# Side-chain swaps in a nanobody against a DUF933 protein

The target was a DUF933 domain-containing protein from Hamiltosporidium, possibly just one domain of it.

Target sequence: MVRMGCGVLDLITYFTVGKDEVRSWKIRNKTLLPQAGGVIHTDFEKYFVAAEVFNYKDLHELGSEVEVRKKGKCYTKGKMYVVEDGDIIHFKFNAPKGGGGGKK

Starting nanobody (VHH): EVQLAESGGGLVEPGGSLRLSCAASGRTFSEYSMGWGRQAPGKQRELVATIDTGGLTVYVDSVKGRFTISRDNAKNTVYLQMNSLKPEDTAVYYCNAEKFIPLGIILISWGQGTQVTVSS

Predicted starting complex, target first:
């Protein structure tokens, strides 16, 4: 029901779902994933690798994230994905230390 | 905070097999999804296989049926059994660990890599 409140300001809502907490985040329409992650913390934009994105309907229907993954409804999205209203997002980023030989 | 050490790489003939191991040090290995990636010369690193905390495995199409990922939480070790190896499997293979942190964010740690070379 979140969508009805944000339309006036051209804002959309995405969610982060942790073990203990669900948070909602407001961003402008047409925001890309790295920038959406940057609303949480600027490091997420800089160190962005990818995100796992769920449809909230699939989560509700299937009952758990484990089931959503088993059914192939968990989608990995990259830098060019435009966040949609109601997305549930797990941002992935590389730890600042790196694993060796990779990028700097 | 997890540290990853790969081993088991080497030179093998086409059609041969290798088993890679990745020893994880640090706390709470059982809380990590584990995986393997690989990087061939001049190419970007690509996913090979993952195994989550519940044992669910995912493979890229090019290795399905030939590679098997497994984990032993008692030994803090993840394995990649590679069968029917082809020259195109030649790459540095990297172990990775993914951990959820607050807000459902995922951190990725990578190991140092182990070379696998498949050639006559």
């Amino acid at each position: 029901m979140v969508r009805m409140g944000c339309g006036v300001l051209d804002l959309i809502t995405y969610f982060t779902v942790g073990k203990d907490e669900v948070r909602s985040w407001k961003i402008r329409n047409k925001t890309l994933l790295p920038q959406a992650g940057g609303v949480i913390h600027t490091d997420f934009e800089k160190y962005f690798v990818a995100a796992e994105v769920f449809n909230y309907k699939d989560l509700h229907e299937l009952g758990s994230e484990v089931e959503v993954r088993k059914k192939g409804k968990c989608y990995t999205k990259g830098k060019m994905y435009v966040v949609e209203d109601g997305d549930i997002i797990h941002f992935k980023f590389n730890a600042p230390k790196g694993g060796g030989g990779g990028k700097k | 905070e997890v540290q990853l050490a790969e081993s088991g790489g080497g030179l093998v003939e086409p059609g041969g097999s290798l088993r890679l191991s990745c020893a994880a040090s640090g706390r709470t290995f059982s809380e990590y999804s584990m995986g393997w990636g690989r990087q061939a010369p001049g190419k970007q690193r690509e996913l090979v296989a993952t195994i989550d905390t519940g044992g669910l495995t995912v493979y890229v199409d090019s290795v399905k049926g030939r590679f098997t990922i497994s984990r032993d939480n008692a030994k803090n070790t993840v394995y990649l059994q590679m069968n029917s190896l082809k020259p195109e499997d030649t790459a540095v293979y990297y172990c990775n660990a993914e951990k959820f942190i607050p807000l459902g964010i995922i951190l990725i740690s990578w190991g140092q890599g182990t070379q696998v070379t498949v050639s006559s």

All structures and outcomes here were predicted by a model, and none was measured. Residues are numbered sequentially along each chain, not by an antibody scheme.

The starting binder laid CDR3 along a target strand. Its I106 made backbone hydrogen bonds with target F91 and F93, and its I108 with target F93 and A95, while both side chains rested against target K92. Between them, binder I105 met target F44 and F93. Binder G104 hydrogen-bonded through its backbone to target H90, binder E98 formed a salt bridge with target K92, and L56 in CDR2 leaned on the target's helical R69 and K70.

Each step made one or two swaps in the working design, the best binder up to that point.

## CDR3 and the target's strands

The first step was I105K. Binding to the target was predicted to drop sharply. Isoleucine had lain against target F44 and F93, whereas the lysine variant could not be placed reliably. Burying a charge among aromatic rings probably cost too much.

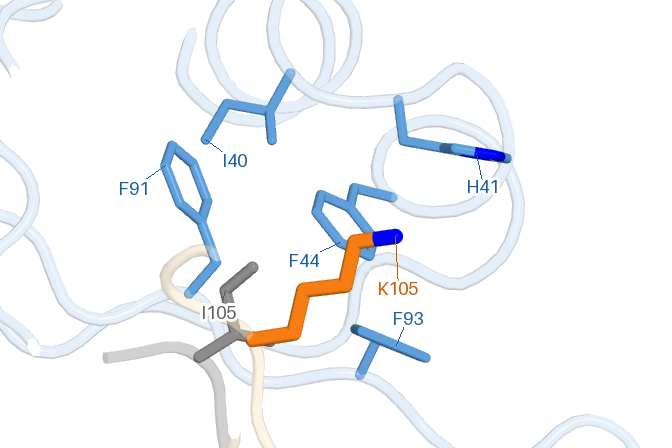
I105K laid onto the earlier design's pose near target I40, F44 and F93, with the old side chain gray, the new one orange and target residues blue. Throughout, dashed lines are the polar contacts of just the one model drawn; the text counts only contacts that most of the models share.

For the binder carrying L107Q and I108R, modelled association was strongly disfavored relative to the working design. L107 had only grazed target F93, while I108 had covered target V49 and K92. No dependable pose emerged. An arginine beside that valine and lysine is a plausible culprit, but the swaps were not tested separately.

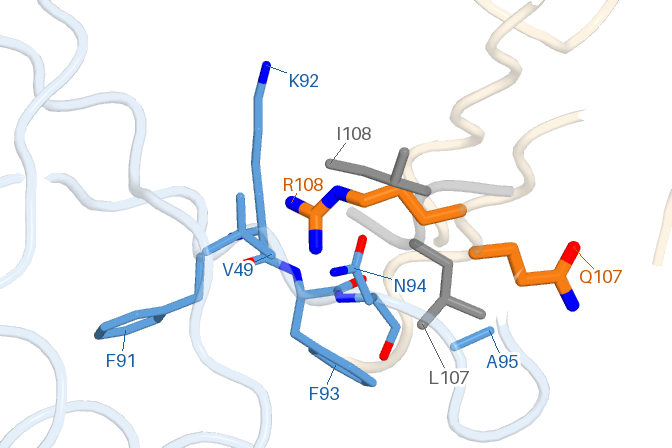
L107Q and I108R laid onto the earlier design's pose, with target V49, K92 and F93.

With L103F, near the tip of CDR3, predicted binding stayed about level. Phenylalanine rested on target R23 as leucine had, and elsewhere binder E98 no longer sat close to the like-charged target E52. The ring found no new partner, and leucine was kept.

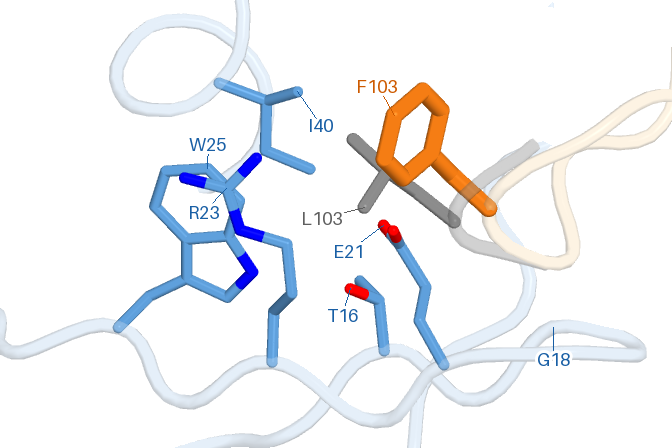
L103F with target E21, R23 and W25.

Given S33N in CDR1 and I108L in CDR3, computed binding rose, and both swaps entered the working design. Position 33 had no steady target contact before or after. L108 kept isoleucine's backbone bonds and its contacts with target V49 and K92, while the binder's framework Q44 gained a hydrogen bond to target K79. The binder may have settled a little differently, but neither swap can be credited alone.

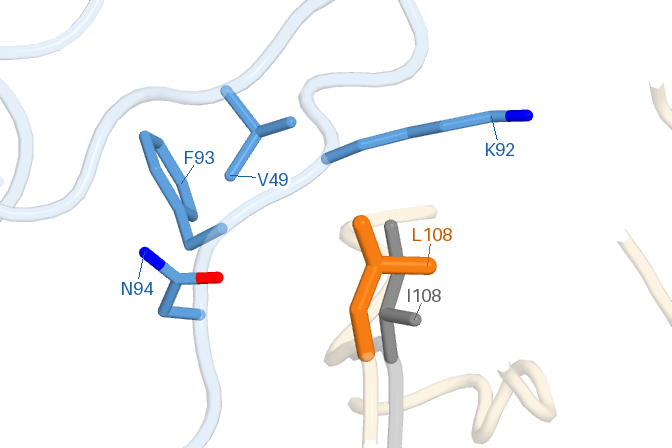
I108L with target V49, K92 and F93.

For the binder carrying I106M, association was predicted to be less favorable than for the working design. Methionine kept the backbone bonds and the contact with target K92, and also reached target E52 and H90. Isoleucine's β-branched shape favors an extended strand, and losing it may have outweighed the extra contacts.

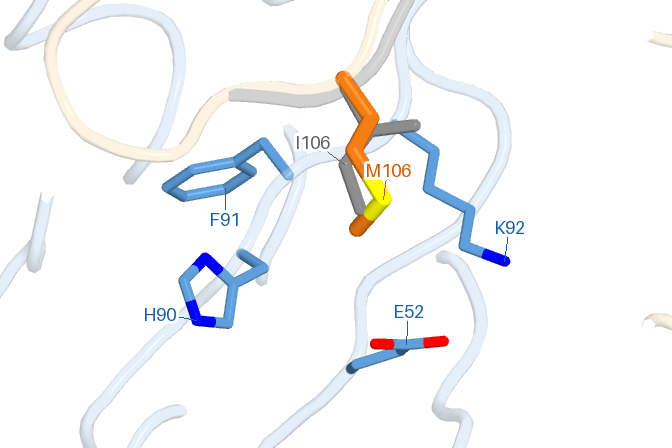
I106M with target E52, H90 and K92.

With I106K, modelled binding also deteriorated. Lysine preserved the backbone bonds and added a salt bridge to target E52, but brought its charge close to target R69 and K92. Repulsion may have added to the cost of another flexible side chain without a β-branch.

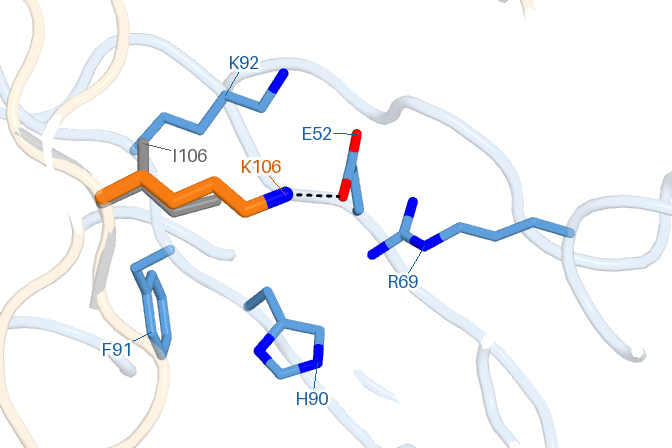
I106K with target E52, R69 and K92.

Given L103Y, predicted binding dropped. Tyrosine touched target E21 and R23, just as leucine did in the working design, so the contacts do not explain the loss. Since phenylalanine had been tolerated in the earlier background, the hydroxyl may have been the difficulty.

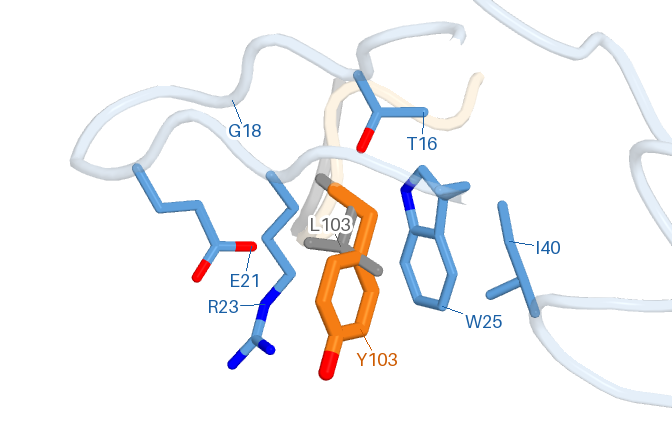
L103Y with target E21, R23 and W25.

## CDR2, CDR3 and the surface around target E52 and K92

For the binder carrying L56E and G104Y, computed association was heavily disfavored. L56 had leaned on target R69, and the backbone of G104 had bonded to target H90. The variant's placement was uncertain. Glutamate might seem a natural partner for that arginine, but its effect could not be separated from that of a bulky ring replacing glycine.

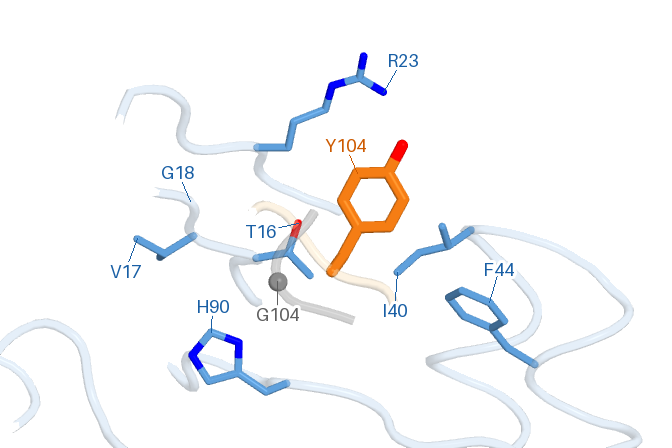
G104Y with target V17, R23, I40 and H90.

With E98R in CDR3, predicted binding deteriorated badly. Glutamate had paired with target K92 despite lying near target E52, and with arginine the model found no convincing arrangement. The reversal presumably turned a useful attraction to K92 into repulsion, which any pairing with E52 could not repay.

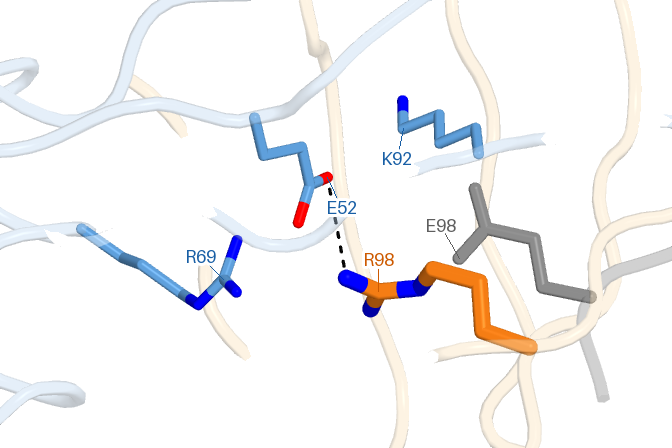
E98R with target E52, R69 and K92.

Given L108E, binding was predicted to fall steeply. Glutamate kept the backbone bonds and formed a salt bridge with target K92, but gave up leucine's contact with target V49. The pose shifted, pulling binder L47 off target V49 and A50 and breaking the bond from binder Q44 to target K79. Nonpolar cover for V49 seemed to matter more than a new ion pair.

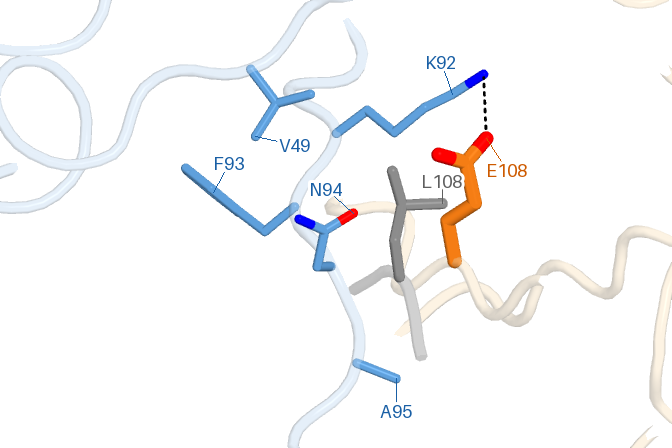
L108E with target V49, K92 and F93.

For the binder carrying L56E and L108Y, modelled association was far less favorable. The leucines had met target R69 and target V49 and K92, respectively, and without them no trustworthy pose was found. Tyrosine may have been too large for its site, though L56E could equally have been responsible.

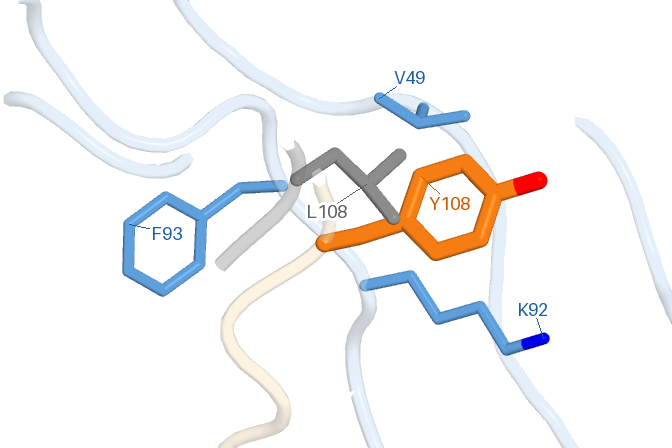
L108Y with target V49, K92 and F93.

With V58L in CDR2, predicted binding improved, and the swap joined the working design. Valine had just brushed target T76, while leucine brushed both T76 and target E52. Its longer reach may have filled a little space at the edge of the interface, although such light contacts are thin evidence.

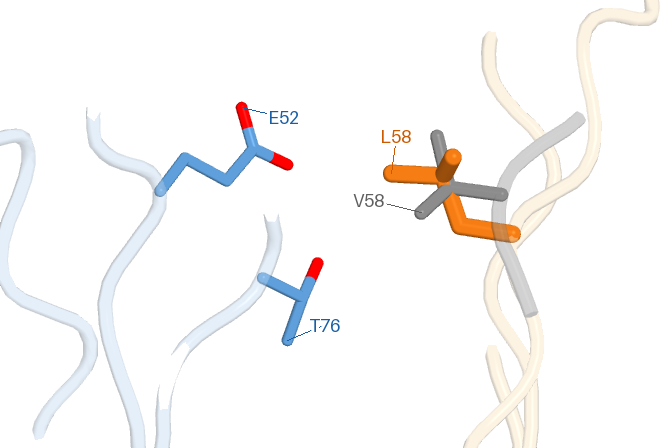
V58L with target E52 and T76.

## The CDR3 tip, its adjoining strand and CDR1

Given G104H, computed binding dropped sharply. Histidine hydrogen-bonded to target T16 and E21 and touched target V17, G18, V22 and R23. However, the backbone bond to target H90 vanished, as did binder L103's contact with target R23. Making room for a side chain apparently disturbed the tip of the loop.

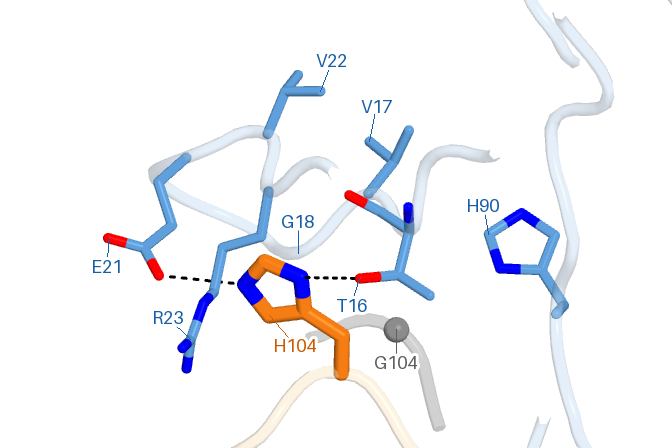
G104H with target T16, E21, R23 and H90.

For the binder carrying I106Y, predicted association was disfavored relative to the working design. Tyrosine retained the backbone bonds and the contact with target K92, and added target H90. Binder L56, E98 and F100 also gained contacts, but G104 lost its bond to H90. Like methionine and lysine, tyrosine lacks a β-branch, and its bulk may also have nudged the loop.

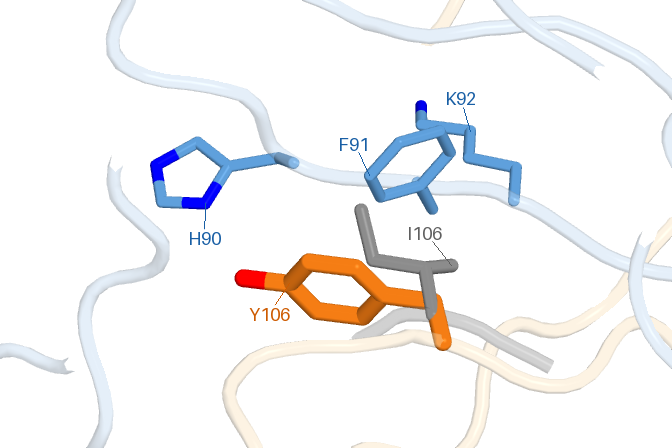
I106Y with target H90, F91 and K92.

With G104V, modelled binding deteriorated greatly. Glycine had offered its backbone to target H90, whereas the valine variant had no well-defined placement. That even a modest side chain fared so poorly suggests a need for glycine's small size or backbone freedom.

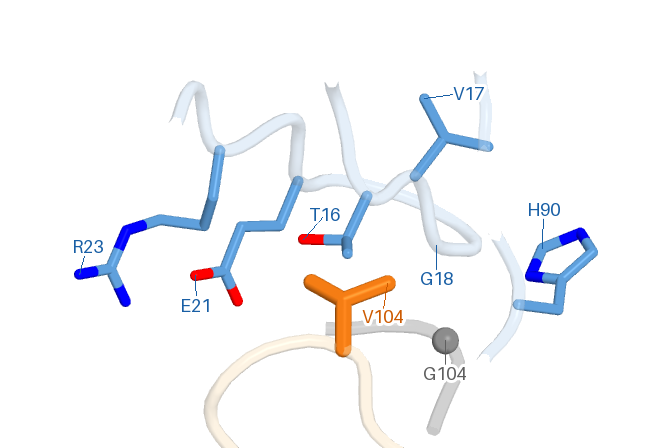
G104V with target V17, G18 and H90.

Given G104I and I106F, predicted binding fell far below that of the working design. The original residues had supplied hydrogen bonds to target H90, F91 and F93, and the variant could not be positioned with any certainty. Single swaps at both sites had already been unfavorable, so either could have contributed.

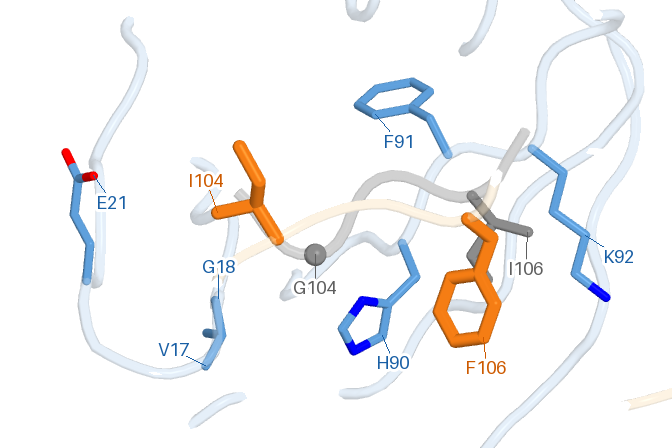
G104I and I106F laid onto the earlier design's pose, with target V17, H90, F91 and K92.

For the binder carrying I106M and L108A, computed association was strongly disfavored. Both positions had paired with the target's backbone, and L108 had covered target V49, K92 and F93. No reliable complex emerged. Methionine alone had cost less in an earlier background, so shrinking L108 probably deepened the loss.

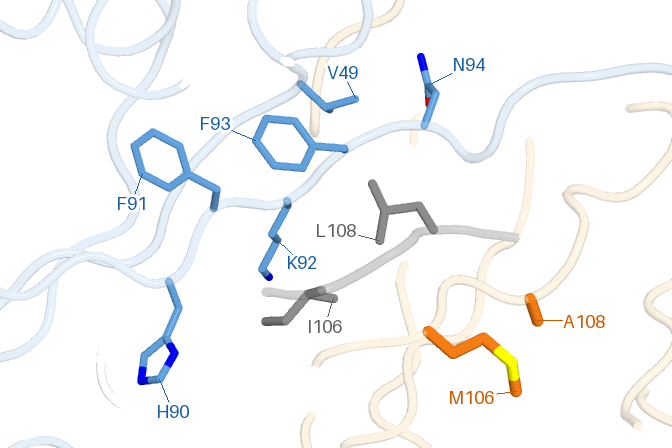
I106M and L108A laid onto the earlier design's pose, with target V49, H90, K92 and F93.

With E31R in CDR1, predicted binding improved, and the swap was carried forward. Neither glutamate nor arginine touched the target steadily, so contacts do not explain the gain. An indirect effect on loop shape or charge distribution is possible.

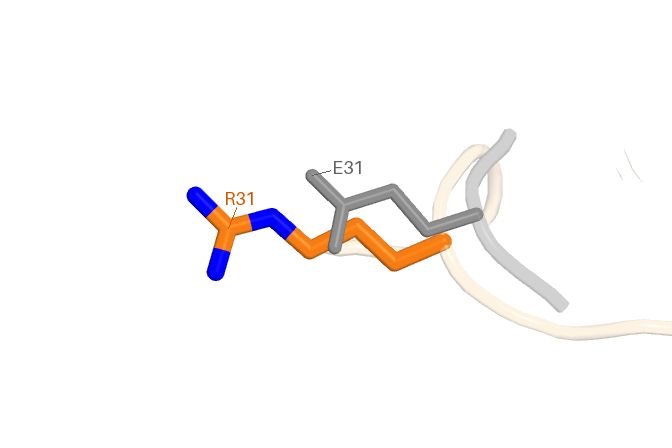
E31R, with no target residue close enough to be drawn.

## The assembled interface

The best design combined E31R, S33N, V58L and I108L. It was predicted to bind far better than the start, with a confidently modelled interface.

Final nanobody: EVQLAESGGGLVEPGGSLRLSCAASGRTFSRYNMGWGRQAPGKQRELVATIDTGGLTLYVDSVKGRFTISRDNAKNTVYLQMNSLKPEDTAVYYCNAEKFIPLGIILLSWGQGTQVTVSS

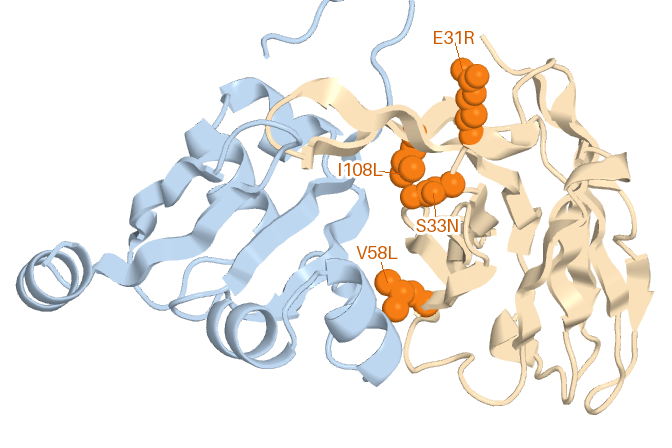
The whole final complex, with the target pale blue, the binder pale orange and side chains that differ from the start as orange spheres.

## What this target wants

The predictions favor a CDR3 that pairs with the target's backbone from F91 to A95 and presents aliphatic side chains. On the binder, that means isoleucine at 105 against target I40, F44 and F93, β-branched isoleucine at 106, and leucine or isoleucine at 108 over target V49 and K92. They also favor glycine at 104, bonded to target H90, and glutamate at 98, paired with target K92. Binder position 103 accepted leucine or phenylalanine against target R23.

Around this core in the final model, binder L56 met target R69 and K70, and binder L58 lay against target E52 and C74. The binder's L47 covered target V49 and A50, while its Q44, T50 and W110 hydrogen-bonded to target K79, K92 and N94, respectively. R31 and N33 belonged to the best binder without an evident contact role.

The predictions argue against charges at binder positions 105, 106 and 108, a positive residue at 98, tyrosine at 103, and replacing G104. Extra contacts or salt bridges did not compensate when they came at the expense of the strand's nonpolar fit or the geometry of the loop tip.